# Mutating a nanobody against an inositol monophosphatase family protein

The target is an inositol monophosphatase family protein from Lactobacillales.

Target sequence: MNINQLDQEVKSWFPEIKALIQENTSYKTKEKRDFRDLATEIDIAVQELIEDHIEQLPGQHTIIGEETYGQTKVDPKASHLWIIDPIDGTANFVKQKENYATMVTYFSHGQAKLAYIYDIFRDELYSASLGDGVYCNGKRLEPVADLSLRDSLIGISPQHNIKRDYFYYIAENAFDIRNCGCSSLDGISVIKGQYGAFVNPGGGPWDYAPFILMAQEMGLHFSNFSNQMPDYTRPSNFIIASPACFNELEPLIQSYTDTGNYSI

Starting nanobody, numbered sequentially along its chain: QLQLVESGGGLVQPGGSLRLSCEASGFPRGYGFDYWYRQAPGKQRELVAFILTKSYINYADSVKGRFTISRDNAKNTVYLQMNSLRPEDTAIYYCAKLYVIDIELEKYWGKGTPVTVSS

Folding the sequences together gives this model.
Amino acid sequence: MNINQLDQEVKSWFPEIKALIQENTSYKTKEKRDFRDLATEIDIAVQELIEDHIEQLPGQHTIIGEETYGQTKVDPKASHLWIIDPIDGTANFVKQKENYATMVTYFSHGQAKLAYIYDIFRDELYSASLGDGVYCNGKRLEPVADLSLRDSLIGISPQHNIKRDYFYYIAENAFDIRNCGCSSLDGISVIKGQYGAFVNPGGGPWDYAPFILMAQEMGLHFSNFSNQMPDYTRPSNFIIASPACFNELEPLIQSYTDTGNYSI
Amino acid sequence: QLQLVESGGGLVQPGGSLRLSCEASGFPRGYGFDYWYRQAPGKQRELVAFILTKSYINYADSVKGRFTISRDNAKNTVYLQMNSLRPEDTAIYYCAKLYVIDIELEKYWGKGTPVTVSS
């Protein structure tokens, strides 16, 4: 199976994911369901659907997901490595009923080959193949302007360990700050050119893996806070940014890493 | 050609059992979502059960605890095990599959298999 055939196969999974969520909602009325229970059911079902499809593919495939992390030995150079997040933004699913996404990234021999972020509520599939750019529902994304920090919206994840001084520095020097409560969709806002950067002080591989490829394909910066590629089989802090925004933010985020311990 | 064919219907006494089968031809194995519906004479077609994944299964209240839906991906076949049958279970039973073609979802229907529960 070549990479184009694999891309077409993976793209066929997302309409099924949407249908799974819609069928559950249609069969049981929203007014009579606890959305916390629904989120758990859907999270498990989406993960099973993706895993079942991967298991039918030829060859030996390794899967990293939030529920299985740390239970299996993972070779980052494996021939077929998948990093999945069945539902990113679970709190949004429960409380807002929008701004939640499925994430799938495929690596072969240590290289990101395919990446997908599916905004389920909006039915928008963001996809990237190595060397082919980034698409939304089959339409190629336009090049992103390289705006300064002052001219940019900056996405920032307010995880429990972010220092208030660093947060206020960004808020004072950016055009404005943003956080939609879903790391994949805040990251996509950088990929689309709507934010100048997204700064996340800690996440699992499933929170950042698609951006390894998507940032590269858009000429944007992706790294951990030490300006290194993270070990994508482990938790890491990360930044996605335009080059100009990264240059202005690098001293701050590097200092943040040097002064604290971060975990997922 | 994409086709669903039901089998296993027939006449059975109250309290008896039947196992319906739905063989999917032309569909890739392990793809799509599978449903059983039924339609009694003079009534609207109603959902009986569905299976979306191995852990995501649902039943109509009227059949819970008596009917079991299952799927054999190797045979591309969906089953409905019907136990403790009642006269009100008399209907034509239809299988259906929701399947993606070119990013569009389409629902495919079998021709139906009649089930009669009568003393």

All structures and binding effects here are computed estimates that await experimental confirmation.

## Step 1: Y31F/L52Q/T53A/L105F

Against the target, the Y31F/L52Q/T53A/L105F variant is predicted to perform far worse than the starting nanobody, our first incumbent. Originally, binder Y31 and T53 hydrogen-bond to target E9 and E48, while binder L52 and L105 rest against target L20 and A19. Both hydroxyls disappear, but the variant cannot be placed reliably, and no single mutation can be blamed.

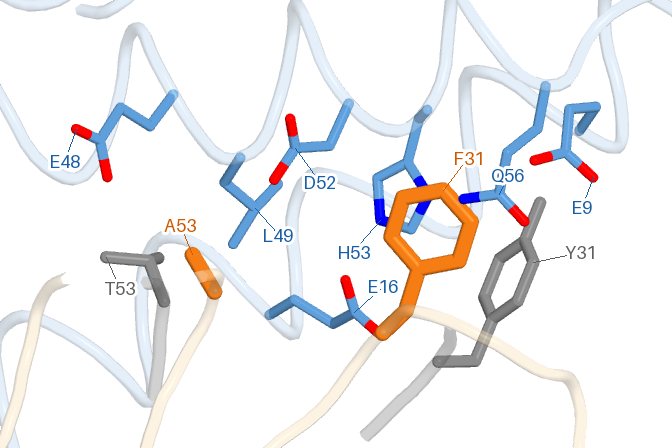
Y31F/T53A overlaid on the earlier pose near target E9 and E48, with old side chains gray, new ones orange and target residues blue. Only one of the repeated predictions is pictured each time, with dashes for its possible hydrogen bonds; the text goes by what most predictions agree on, which may be fewer bonds.

## Step 2: G30T/F50W/T53M/N58D

The computed effect of G30T/F50W/T53M/N58D is strongly unfavorable for binding. In the incumbent, binder F50 and N58 lie against target Y27. Methionine cannot reproduce the hydroxyl bond from binder T53 to target E48, though without a dependable pose the cause stays open.

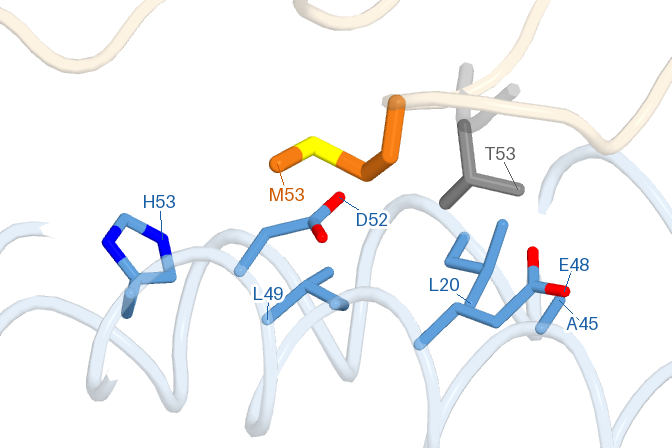
T53M near target A45, E48 and L49.

## Step 3: K54R/S55E

The K54R/S55E variant's affinity is estimated to be far lower than the incumbent's. Binder K54 originally touches target E48, to which binder S55 hydrogen-bonds. The new contacts are uncertain, but a glutamate beside that carboxylate would plausibly be repelled.

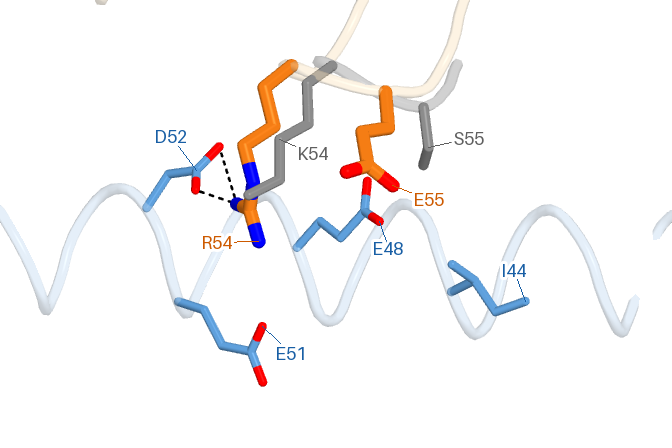
K54R/S55E near target E48, E51 and D52.

## Step 4: Y35D/Y56R

Should Y35D/Y56R be made, recognition of the target is expected to deteriorate sharply. Binder Y35 hydrogen-bonds to target E23, while binder Y56 bonds to target N24 and covers L20 and A45. No trustworthy pose emerges; charged replacements may suit these partly nonpolar contacts poorly.

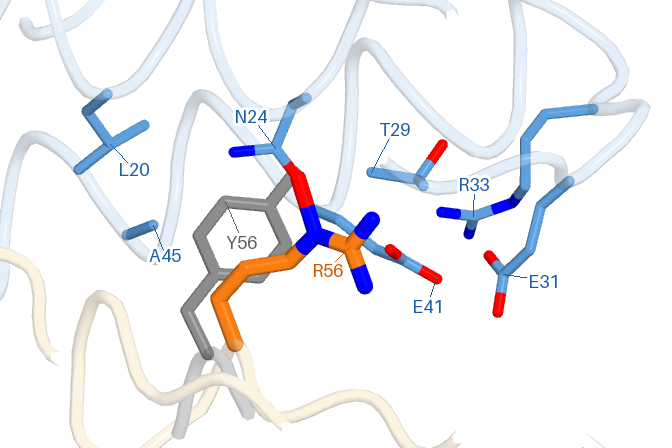
Y56R near target L20, N24, E41 and A45.

## Step 5: Y31H/Y59W

Per the model, Y31H/Y59W probably leaves recognition intact. Binder H31 retains contact with target H53 but loses the bond to E9, and binder W59 gives up a marginal touch on target Y27. Neither lost contact seems essential, and the incumbent stays.

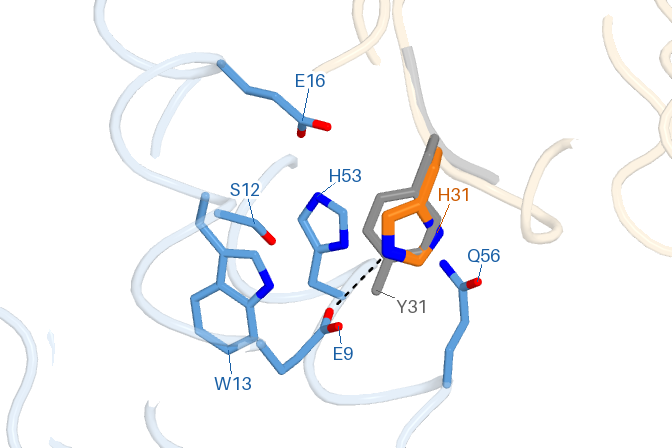
Y31H near target E9 and H53.

## Step 6: F33V/T53I

The F33V/T53I variant is predicted to perform far worse than the incumbent. Binder F33 originally spans target E16, A19, L20 and L49. Valine offers less surface, and isoleucine lacks the hydroxyl for target E48; either could matter, but the variant's placement is unresolved.

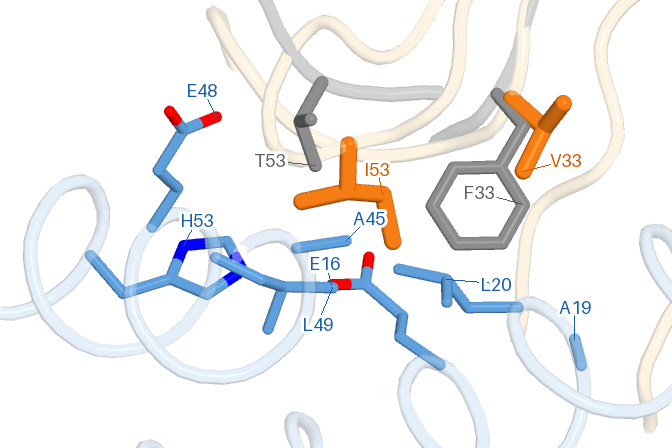
F33V/T53I overlaid on the earlier pose near target A19, L20 and E48.

## Step 7: Y31F

The computed effect of Y31F alone is neutral for binding. The ring trades target E9 and H53 for D52, while binder R29 gains a salt bridge to target E9. The tyrosine hydroxyl again appears dispensable, and the starting design remains the incumbent.

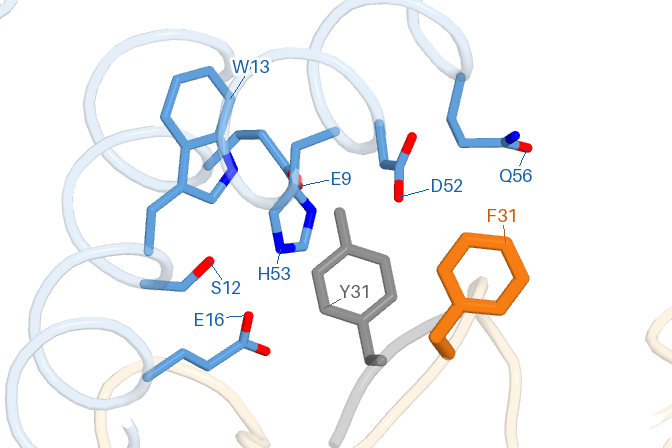
Y31F near target E9, D52 and H53.

## Step 8: I103L

The I103L variant's affinity is estimated to be higher than the incumbent's. In CDR3, the third binding loop, I103 only grazes target P15, whereas leucine settles against target K11 and S12. Binder V100 also reaches target S12. Moving the side chain's branch point apparently improves the fit, and I103L is carried forward.

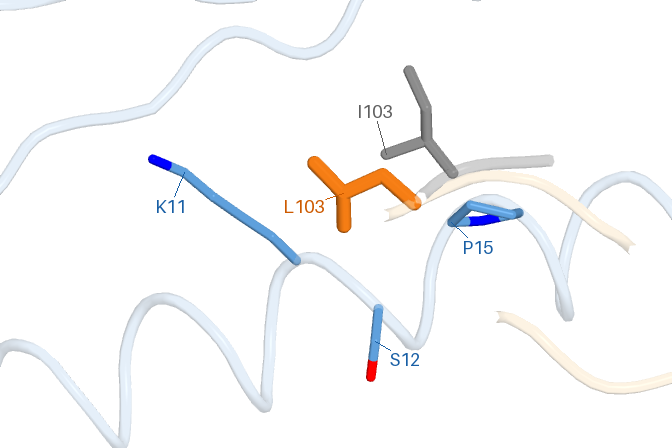
I103L near target K11, S12 and P15.

## Step 9: Y31F/L52I/K54R/Y56F

Should Y31F/L52I/K54R/Y56F be made, recognition is expected to improve. In CDR2, binder K54's salt bridges to target D52 and E55 give way to arginine's with E48, E51 and D52, an acidic cluster suited to its broad, positive guanidinium group. Binder I52 adds target E23 to its L20 contact, and binder F56 loses the hydrogen bond to target N24 but picks up L20.

In CDR1, binder F31 leaves target E9 to lie along D52, H53 and Q56, while binder R29 engages target S12, E16 and H53. All four mutations enter the incumbent, with the credit undivided.

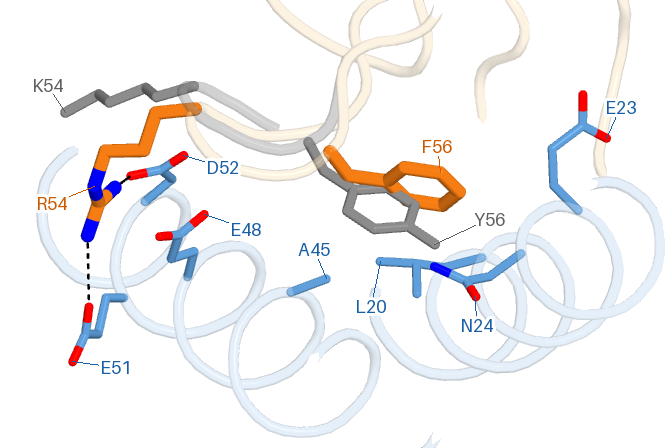
K54R/Y56F near target L20, N24, E48, E51 and D52.

## Step 10: S55Y

Per the model, S55Y probably impairs recognition severely. Serine hydrogen-bonds to target E48 through both backbone and side chain, whereas tyrosine merely leans on it. Binder R29 also loses its contacts, suggesting that the bulky ring disturbs more than its own site.

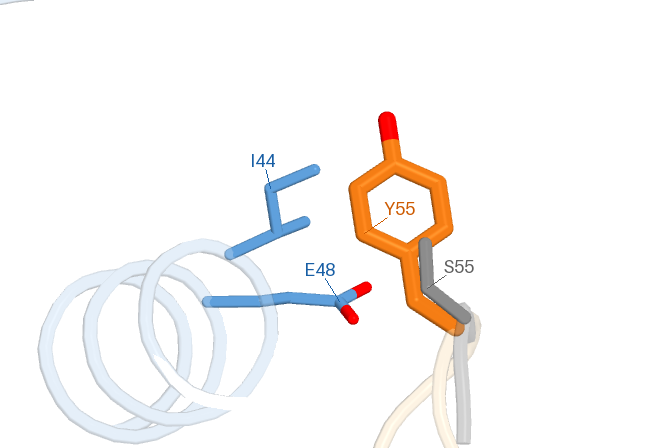
S55Y near target I44 and E48.

## Step 11: R29Y/G30S

Against the target, the R29Y/G30S variant is predicted to perform better than the incumbent. Binder Y29 replaces arginine's salt bridge to target E16 with a hydrogen bond, gives up S12, and lies against Q56 as well as H53. Binder position 30 makes no lasting contact before or after, although serine could influence loop shape. Both mutations are kept.

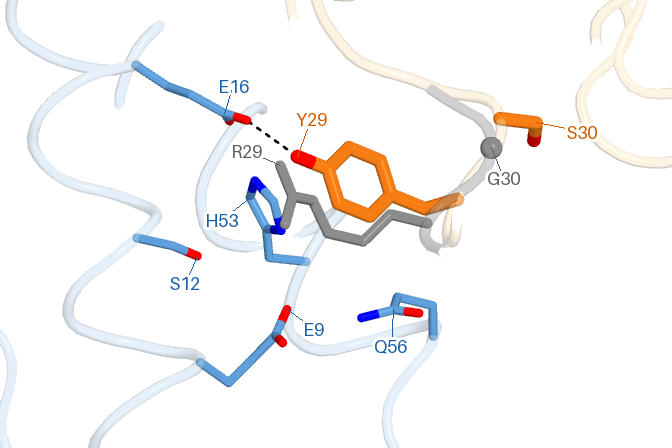
R29Y/G30S near target E16, H53 and Q56.

## Step 12: P28K/D34R/N58G/I101V

The computed effect of P28K/D34R/N58G/I101V is favorable for binding. Where binder P28 only brushes target Q56, lysine forms a salt bridge with target E9. Binder G58 surrenders asparagine's hydrogen bond to target Y27, which binder F50 now contacts. Binder positions 34 and 101 still have no stable partner. Added positive charge may suit this acidic surface, but no mutation is isolated. All four are carried forward.

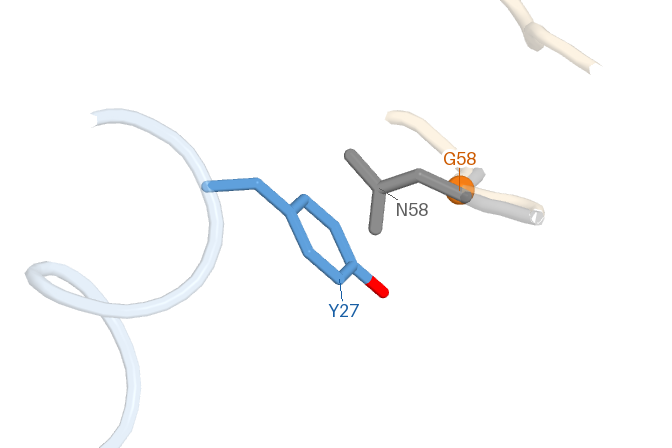
N58G beside target Y27.

## Step 13: F33L

The F33L variant's affinity is estimated to be close to the incumbent's. Leucine keeps target E16 and A19 but loses L20, while binder Y35 regains a hydrogen bond to target E23. An aromatic ring seems optional here, though the incumbent retains F33.

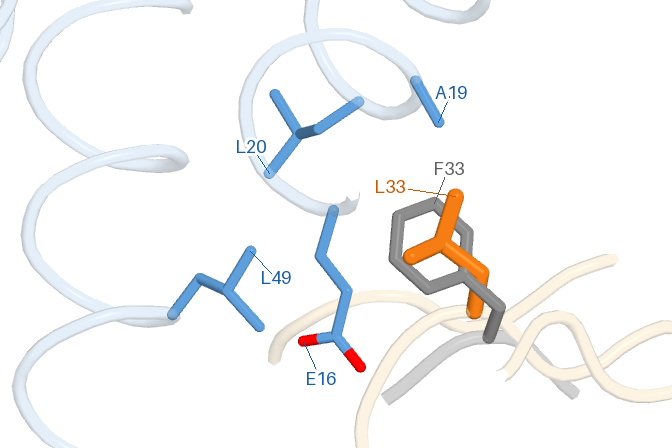
F33L near target E16, A19 and L20.

## Step 14: K28R/Y35G/S55A/I57F

Should K28R/Y35G/S55A/I57F be made, recognition is expected to deteriorate greatly. Binder R28 preserves the bridge to target E9. Binder A55 touches target I44 but keeps only the backbone bond to E48, and binder positions 35 and 57 lose faint contacts. The unmutated binder F33 also comes away from target E16, A19 and L20, so the damage may be partly indirect.

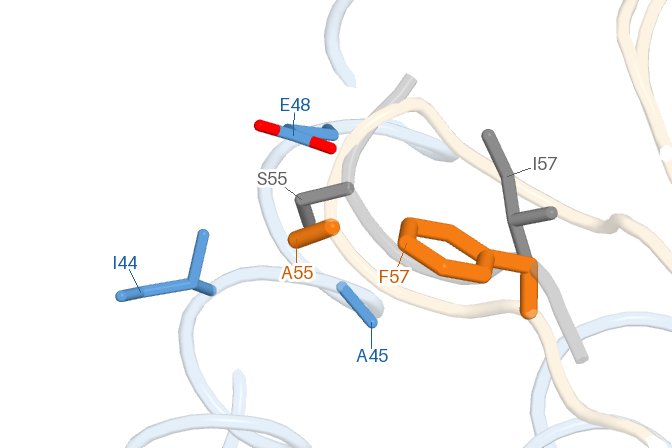
S55A/I57F near target I44, A45 and E48.

## Step 15: Y29N/F33N

Per the model, Y29N/F33N probably weakens recognition by a wide margin. Binder N29 holds only target H53, and binder N33 scarcely reaches target E16, abandoning A19 and L20. Small polar amides presumably cannot replace the packing of the rings.

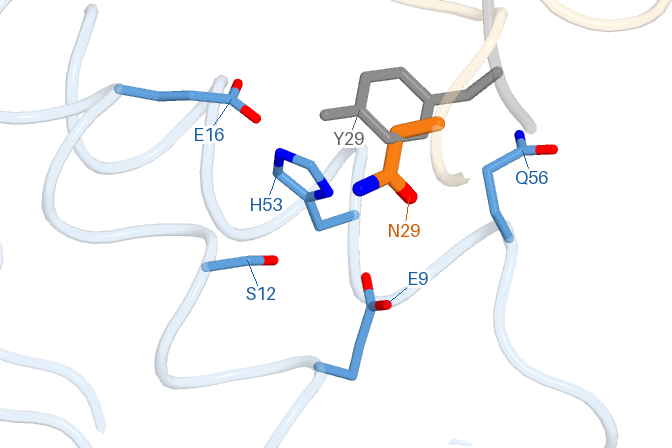
Y29N near target E16, H53 and Q56.

## Step 16: Y29F

The Y29F variant is predicted to perform worse than the incumbent. Phenylalanine adds contacts with target L49 and D52 but cannot hydrogen-bond to E16. Because only the hydroxyl is removed, that bond appears to be worth more than the extra packing.

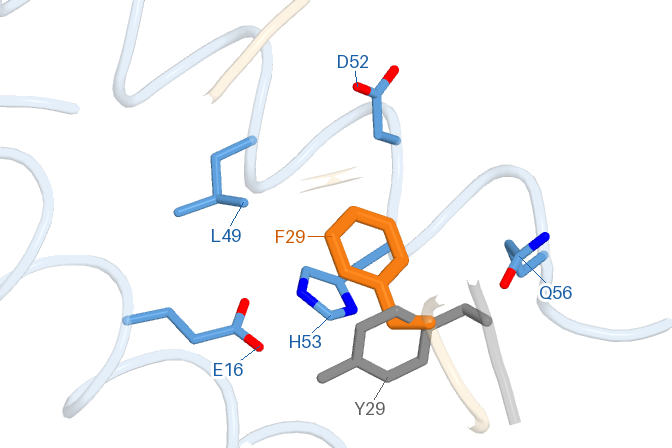
Y29F near target E16, L49, D52 and H53.

## Step 17: I52T

The computed effect of I52T is unfavorable for binding. Isoleucine fits against target L20 and E23, whereas the smaller, more polar threonine just skims L20. Binder Y29 also switches its hydrogen bond from target E16 to E9, which may contribute. The incumbent stands.

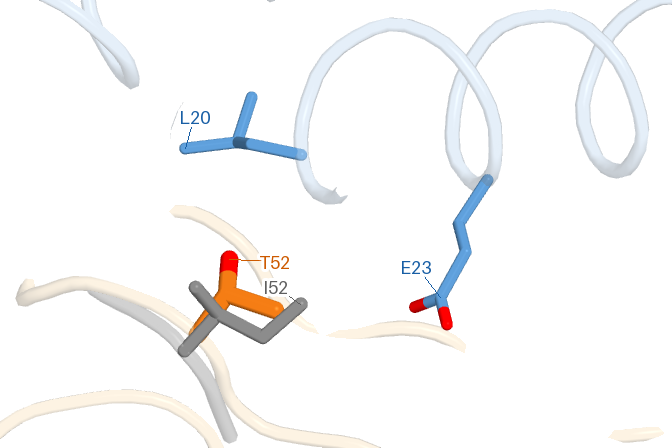
I52T near target L20 and E23.

## The resulting design

The best design is the incumbent from step 12, predicted to bind far better than the start and with a confidently modelled interface. It carries P28K/R29Y/G30S/Y31F/D34R/L52I/K54R/Y56F/N58G/I101V/I103L.

Final sequence: QLQLVESGGGLVQPGGSLRLSCEASGFKYSFGFRYWYRQAPGKQRELVAFIITRSFIGYADSVKGRFTISRDNAKNTVYLQMNSLRPEDTAIYYCAKLYVVDLELEKYWGKGTPVTVSS

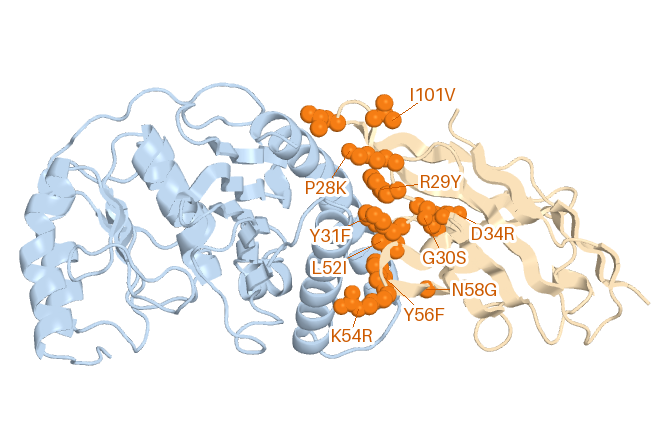
The final complex, with the target pale blue, the binder pale orange and mutated side chains as orange spheres.

On this acidic, helical surface, the predictions favor positive charges and hydroxyls facing the carboxylates. Binder K28 pairs with target E9, and binder R54 with target E48 and E51. Binder Y29 hydrogen-bonds to target E16, and binder T53 and S55 to target E48. Single mutations support tyrosine at 29 and serine at 55 most directly.

They also favor substantial nonpolar side chains: phenylalanine or leucine at binder 33 over target A19, binder I52 and F56 around target L20, and binder L103 against target K11 and S12. Binder position 31 accepts several kinds of ring.

The predictions argue against removing the hydroxyl at binder 29, shrinking 52 to threonine or crowding 55. On the less direct evidence of combined mutations, they also disfavor valine or asparagine at 33, nonpolar replacements at 53 and an acidic residue facing target E48.